The site on this VapC ribonuclease from Candidatus Daviesbacteria poses a mixed chemical problem. Greasy leucines and isoleucines lie among lysines and polar loops, so a nanobody has to cover hydrocarbon while accommodating the charges beside it. All structures and binding effects described here were predicted by computation, and none was measured.

The target: MEIALDTNIFILAYDKKTPKGDIARKLLQKNKESNTRIFISVIVIEEFLVRIYKQELEKDILKYEDFITAGGFITVVEVNRQIARTAAKLRAEYSSLRTPDAIHLATAIVSGAKLFITTDKRIPKNIKGLKVIVLSKTN

The starting nanobody: QVQLVESGGGLVQAGGSLRLSCAASGSIRNPLFMGWYRQAPGKQRELVAAIIIKSVTIYADSVKGRFTLSRDNAKNTVYLQMNSLKPEDTAVYYCNVFKKGDYWGQGTQVTVSS

Here is the predicted structure of the unmutated complex.
Amino acid sequence: MEIALDTNIFILAYDKKTPKGDIARKLLQKNKESNTRIFISVIVIEEFLVRIYKQELEKDILKYEDFITAGGFITVVEVNRQIARTAAKLRAEYSSLRTPDAIHLATAIVSGAKLFITTDKRIPKNIKGLKVIVLSKTN
Amino acid sequence: QVQLVESGGGLVQAGGSLRLSCAASGSIRNPLFMGWYRQAPGKQRELVAAIIIKSVTIYADSVKGRFTLSRDNAKNTVYLQMNSLKPEDTAVYYCNVFKKGDYWGQGTQVTVSS
Repeated sequence: MEIALDTNIFILAYDKKTPKGDIARKLLQKNKESNTRIFISVIVIEEFLVRIYKQELEKDILKYEDFITAGGFITVVEVNRQIARTAAKLRAEYSSLRTPDAIHLATAIVSGAKLFITTDKRIPKNIKGLKVIVLSKTN
Repeated sequence: QVQLVESGGGLVQAGGSLRLSCAASGSIRNPLFMGWYRQAPGKQRELVAAIIIKSVTIYADSVKGRFTLSRDNAKNTVYLQMNSLKPEDTAVYYCNVFKKGDYWGQGTQVTVSS
């Protein structure tokens, strides 16, 4: 089973100040099982580490990077020309779609993921061949 | 090859309860997504509740604490128990199962009168 996640899933799983993090952590822990593979864009690492630099925690930067890549079932996908072309096509079809989101979606498509999980309600839900799941905010 | 049969909708007064069921026929094993969407007239379809990746259950904020999603693997059936119903829960409810393909029920009407 192949799925893709956007950055906000990792932010929720990291942020222990909110109950919403429990859902994200369960999602990541269940994906430690051998039958599910997670594909993420390398941009997920960039977007996540912004928080770490802002909190002045960069002494442990590799530890926080390891949080994203832990378990060996997460594949970090570089942005290559095929992903860039796919992202451009998505942005042409969905004019409100910004480049980082388009790269996350293009990475999912090119990697063969069937499920894309996000917290952003603005992500298009009618992308052919990719089921987009929007996690709602919960108390 | 997959057929989804929904039941349990109807008319109910505010504060009441309904239980929706969705029985999947055919060979759906370990779906990536199994759950319920709803669509009110003039509004976009929205996710209500789902089980994802076999075991993670998610709910829309508007229904959390009132609705409970459960699954009977032996009957290949998912249930949505809807308690403390409100007029704003009025919608057509669609069962949805995803594994390699996206499968939808025909929808069941839920009407909550005030």

Numbering is sequential along each chain, not by an antibody scheme. Each candidate changed the nanobody and was compared with its parent, the best design up to that point.

## Candidate 1: L32F, I52L and Y59K

L32 in CDR1 rested on the target's M1, K114 and L115. In CDR2, I52 met target L27 and Y59 grazed target S136. Together, L32F, I52L and Y59K were predicted to weaken binding, and the parent stayed. No reliable pose emerged, leaving the cause unclear.

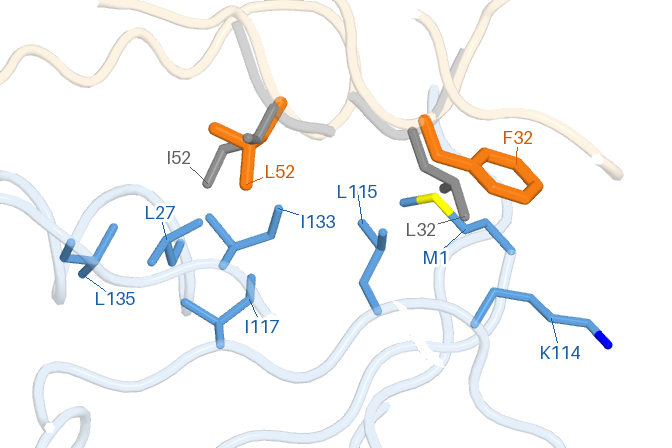
L32F and I52L near target M1, L27, K114 and L115, with old side chains in gray, new ones in orange and target residues in blue. Here and below, any dashes link polar atoms that lie close in one sampled model; the description keeps to bonds found in a majority of the models.

## Candidate 2: S55T

S55 in CDR2 only brushed the target's K30. With S55T the modelled interface improved, and this became the parent. T55 hydrogen-bonded to target N31 and lay against both N31 and E33, while the nanobody's K54 also reached E33. Threonine's extra methyl probably added contact and helped orient the hydroxyl toward this polar loop.

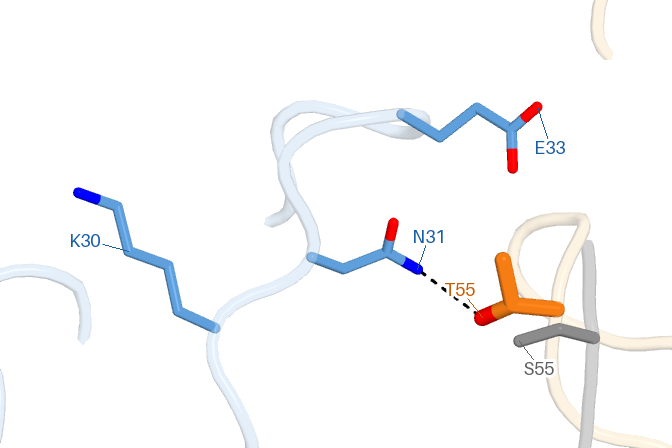
S55T beside target K30, N31 and E33.

## Candidate 3: I53V

I53 in CDR2 touched the target's M1, and its backbone hydrogen-bonded to target N31. Shortening it with I53V was expected to reduce affinity, so the change was dropped. Valine met target I3 instead, and both I53 and T55's links to N31 disappeared. Losing one carbon may have shifted how the loop sat.

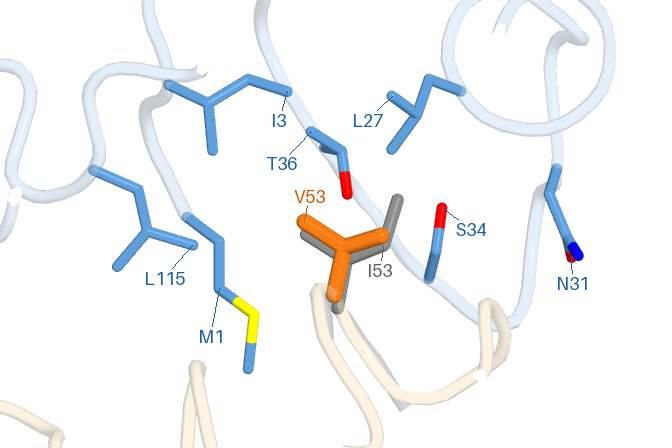
I53V among target M1, I3 and N31.

## Candidate 4: I52V and K54R

I52 leaned on target L27, while K54 lay along target M1, E33 and S34 and hydrogen-bonded to the E33 backbone. The pairing of I52V and K54R was computed to be unfavorable and was set aside. V52 merely skimmed target L115, I117 and I133, and R54 retained only M1. New hydrogen bonds elsewhere, including one from framework Y37 to target K131, apparently did not compensate for the looser CDR2.

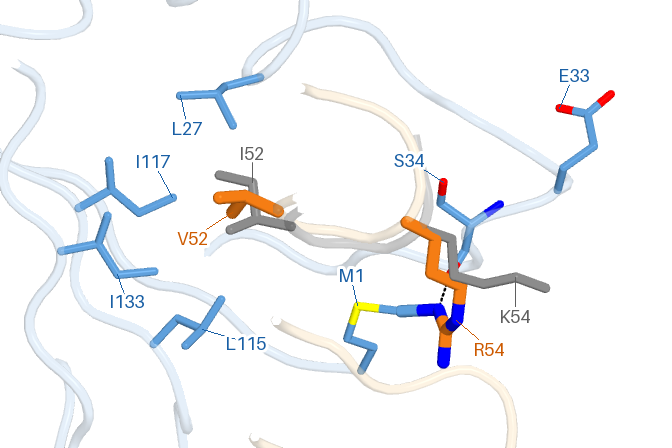
K54R and I52V with target M1, L27, E33, S34 and L115.

## Candidate 5: P31T

P31 in CDR1 had only glancing contact with target M1. P31T was predicted to strengthen binding and was carried forward. Threonine was just as peripheral, but the nanobody's I53 gained contact with target I3. Removing proline's backbone constraint may have let the loops settle, though the contacts explain little.

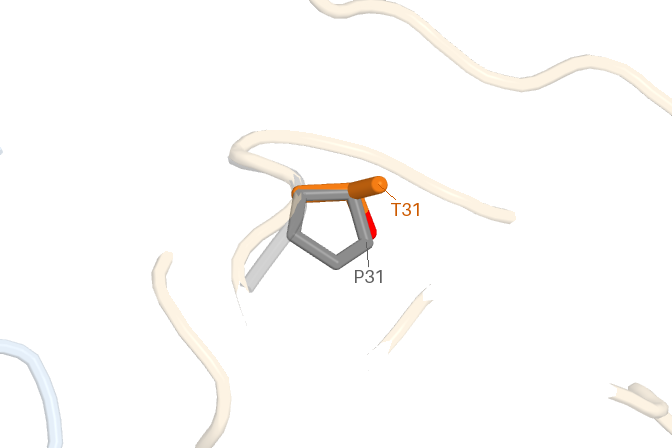
P31T, with no target residue close enough to be drawn.

## Candidate 6: F33L and K100R

F33 in CDR1 sat against the target's K131 and I133, whereas K100 in CDR3 had no lasting partner. F33L with K100R was expected to enhance affinity, giving a new parent. Leucine kept both contacts, arginine stayed free of the target, and framework D61 gained contact with target S136. The aromatic ring seemed dispensable, but neither change could be credited alone.

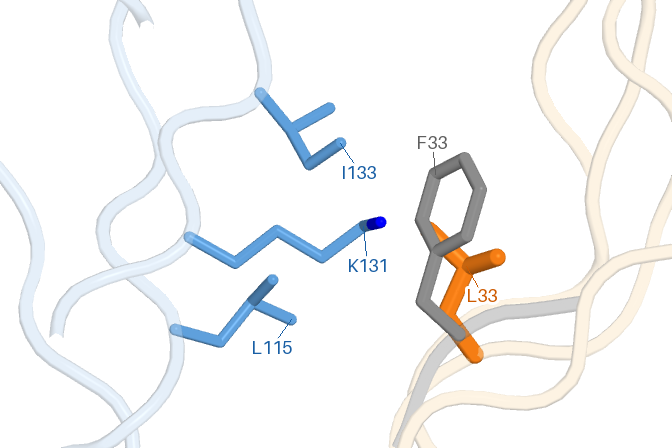
F33L beside target L115, K131 and I133.

## Candidate 7: T31V, L32A and T57K

T31 grazed target M1, L32 rested on target M1 and L115, and T57 in CDR2 brushed target I23. The modelled interface improved under T31V, L32A and T57K, and all three were kept.

V31 and K57 remained marginal, while A32 met target K114 and L115. The nanobody's K54 left M1, but Y37, I52 and F98 gained contact with target K131, L115 and L130, respectively. A smaller residue at 32 may have let that face draw closer, although this candidate did not isolate it.

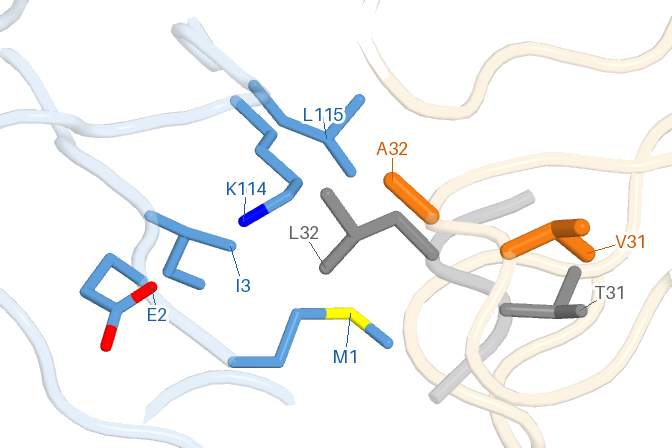
L32A and T31V near target M1, K114 and L115.

## Candidate 8: V56F

V56 in CDR2 nestled against K26 and L27 on a target helix. V56F was predicted to weaken binding sharply and was discarded. The ring kept those partners and added target K30, but I53 lost its backbone hydrogen bonds to target N31 and S34, and K54 lost its bond to the target's E33 backbone. The extra bulk probably pushed CDR2 out of alignment.

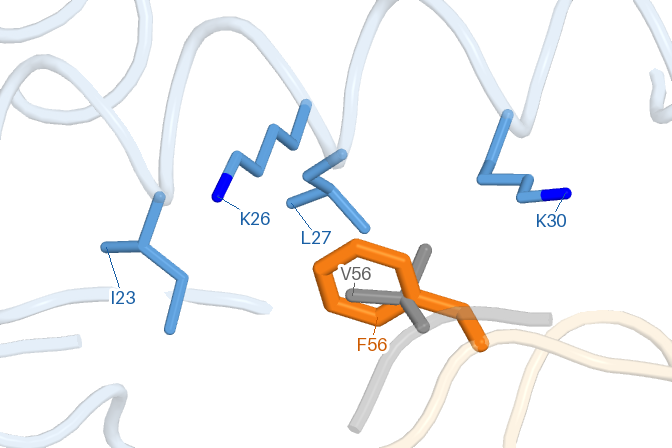
V56F against target K26, L27 and K30.

## Candidate 9: T55S and F98I

T55 hydrogen-bonded to target N31 and touched E33, while F98 in CDR3 covered target K114, L130 and K131. T55S plus F98I was computed to be unfavorable, so the parent stood. Serine had no steady partner, isoleucine missed L130, and the nanobody's Y37 lost its hold on K131. Candidate 2 suggests that returning to serine cost something, so the share owed to F98I is uncertain.

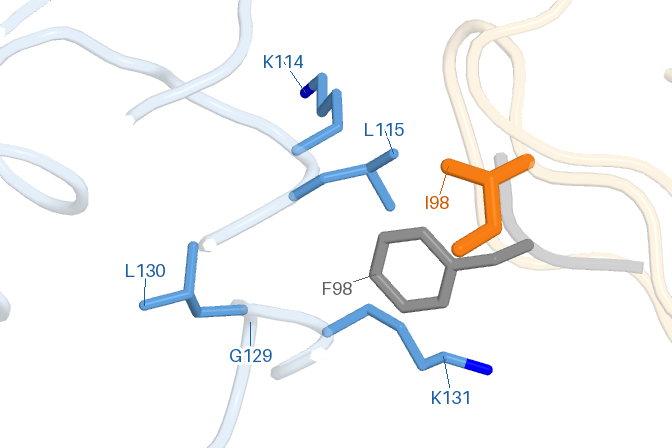
F98I near target K114, L130 and K131.

## Candidate 10: I53E, I58Y and F98I

I53 touched target M1 and I3, with backbone bonds to N31 and S34. I58 in CDR2 met target L135, and F98 covered target K114, L130 and K131. Combining I53E, I58Y and F98I was expected to reduce affinity greatly, and none was kept. There was no dependable pose to inspect. Burying a carboxylate among hydrophobic residues is one plausible cost, but the other changes may have mattered too.

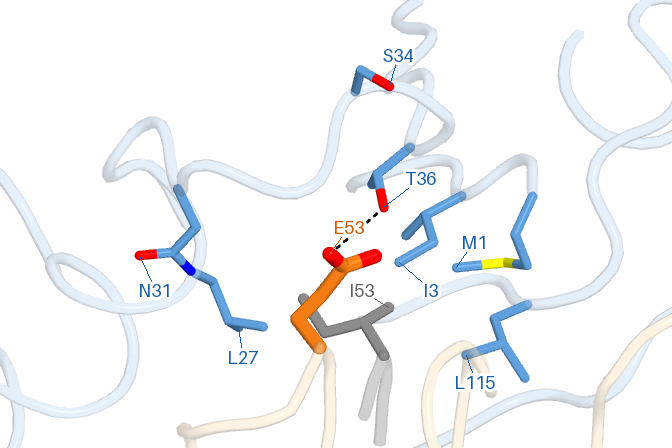
I53E among target M1, I3, N31 and S34.

## Candidate 11: I52L and I58M

I52 now rested on target L115, and I58 on target L135. With I52L and I58M, the modelled interface deteriorated badly, and the parent was retained. L52 only skimmed target L27, L115, I117 and I133, although M58 reached both I133 and L135. Both replacements were hydrophobic, so shape is the likelier issue: each gave up isoleucine's branch next to the backbone. The contacts do not account for so large a drop.

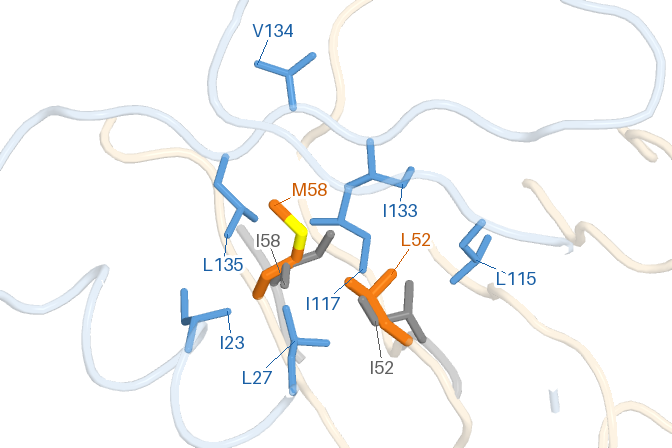
I58M and I52L near target L27, L115, I133 and L135.

## Candidate 12: V56T, I58R and K99F

V56 lay on target K26 and L27, I58 met target L135, and K99 in CDR3 grazed target K114. V56T, I58R and K99F were together computed to be strongly unfavorable and went no further. The pose could not be trusted. Putting a hydroxyl and a charge against the target's leucines may have been costly, but no single cause was established.

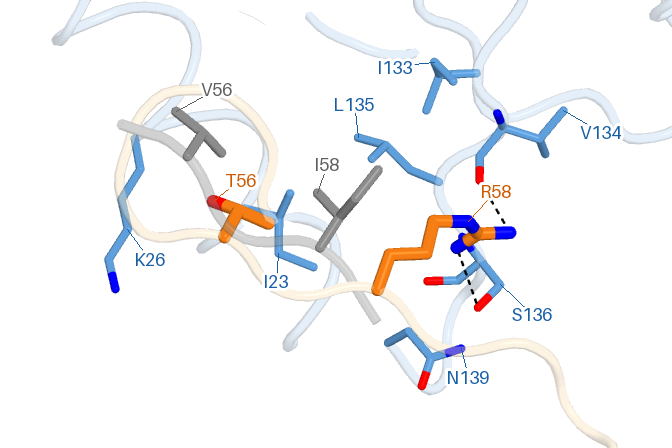
I58R and V56T near target I23, K26 and L135.

## Candidate 13: K99T

K99 made only light contact with target K114. K99T left predicted binding about the same, and the parent remained. Threonine brushed the same lysine, and the nanobody's Y37 lost its hydrogen bond to target K131. Neither that bond nor the charge at 99 appeared decisive.

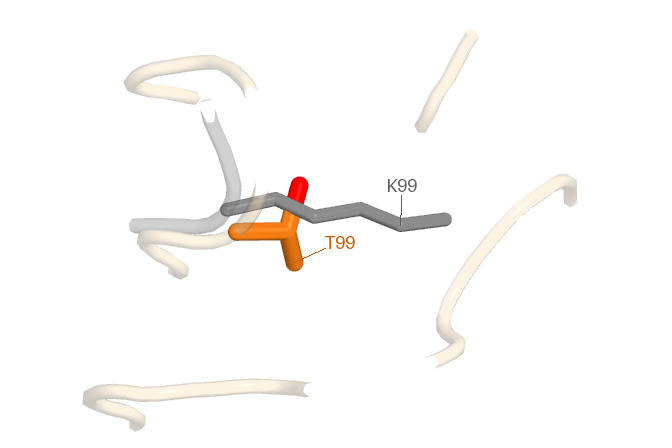
K99T, which has no target residue near enough to be shown.

## Candidate 14: A32L and I53V

A32 touched target K114 and L115, while I53 met target M1 and I3 and bonded through its backbone to N31 and S34. A32L with I53V was predicted to weaken binding and was not adopted. L32 traded K114 for M1, and V53 kept only I3. The contacts that Y37, I52 and F98 had gained in candidate 7 vanished. That fits a need for room at 32, though I53V had already been unfavorable alone.

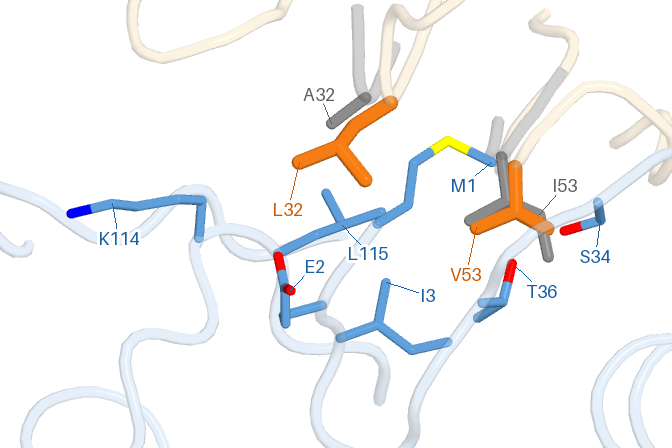
I53V and A32L near target M1, I3, K114 and L115.

## Candidate 15: I53T

I53 again offered contact with target M1 and I3 and backbone bonds to target N31 and S34. The modelled interface deteriorated with I53T, leaving the parent in place. Threonine still touched M1 and I3, but both hydrogen bonds were gone. As with valine, the shorter side chain probably failed to hold the backbone in position.

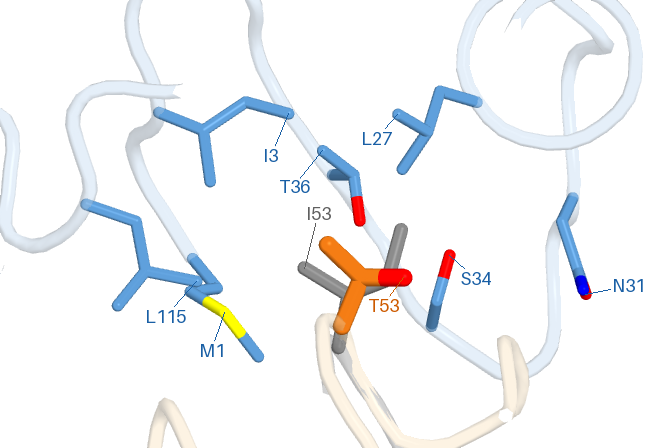
I53T among target M1, I3, N31 and S34.

## What this target wants

The best design was candidate 7, which carried P31V, L32A, F33L, S55T, T57K and K100R. Its interface was confidently modelled, and it was predicted to bind far better than the starting nanobody.

Its sequence: QVQLVESGGGLVQAGGSLRLSCAASGSIRNVALMGWYRQAPGKQRELVAAIIIKTVKIYADSVKGRFTLSRDNAKNTVYLQMNSLKPEDTAVYYCNVFKRGDYWGQGTQVTVSS

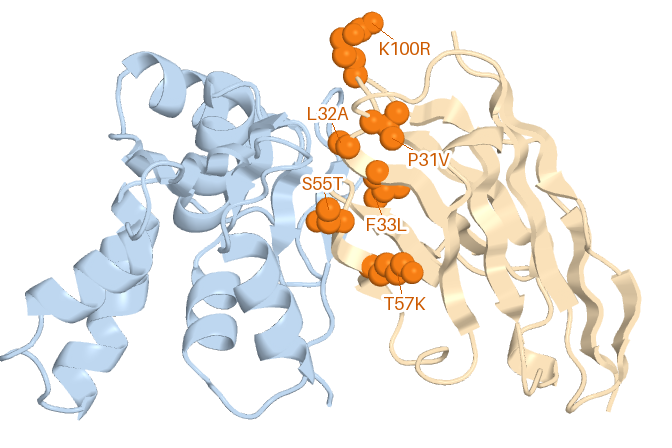
The final complex, with the target in pale blue, the nanobody in pale orange and side chains that differ from the start as orange spheres.

The predictions favor a CDR2 built from compact, branched side chains. Isoleucine at 53 suited target M1 and I3, with its backbone bonded to target N31 and S34, while K54 and T55 engaged the same polar loop. Valine at 56 fitted target K26 and L27. Isoleucines at 52 and 58 covered target L115 and L135, though their replacements were tested only in combinations.

Elsewhere, the favored design placed a small A32 by target K114 and L115, and L33 on target I133. It surrounded target K131 with hydrocarbon from L33 and F98, hydrogen bonds from Y37 and N96, and a salt bridge from D102. Framework D61 paired with target K20 and hydrogen-bonded to target S136 and T138.

The predictions argue against shortening 53, putting a bulky ring at 56 or returning to serine at 55 and, less certainly, against enlarging 32 or placing charges on the hydrophobic patches. Above all, they favor side chains that fill the available space while leaving CDR2's hydrogen bonds intact.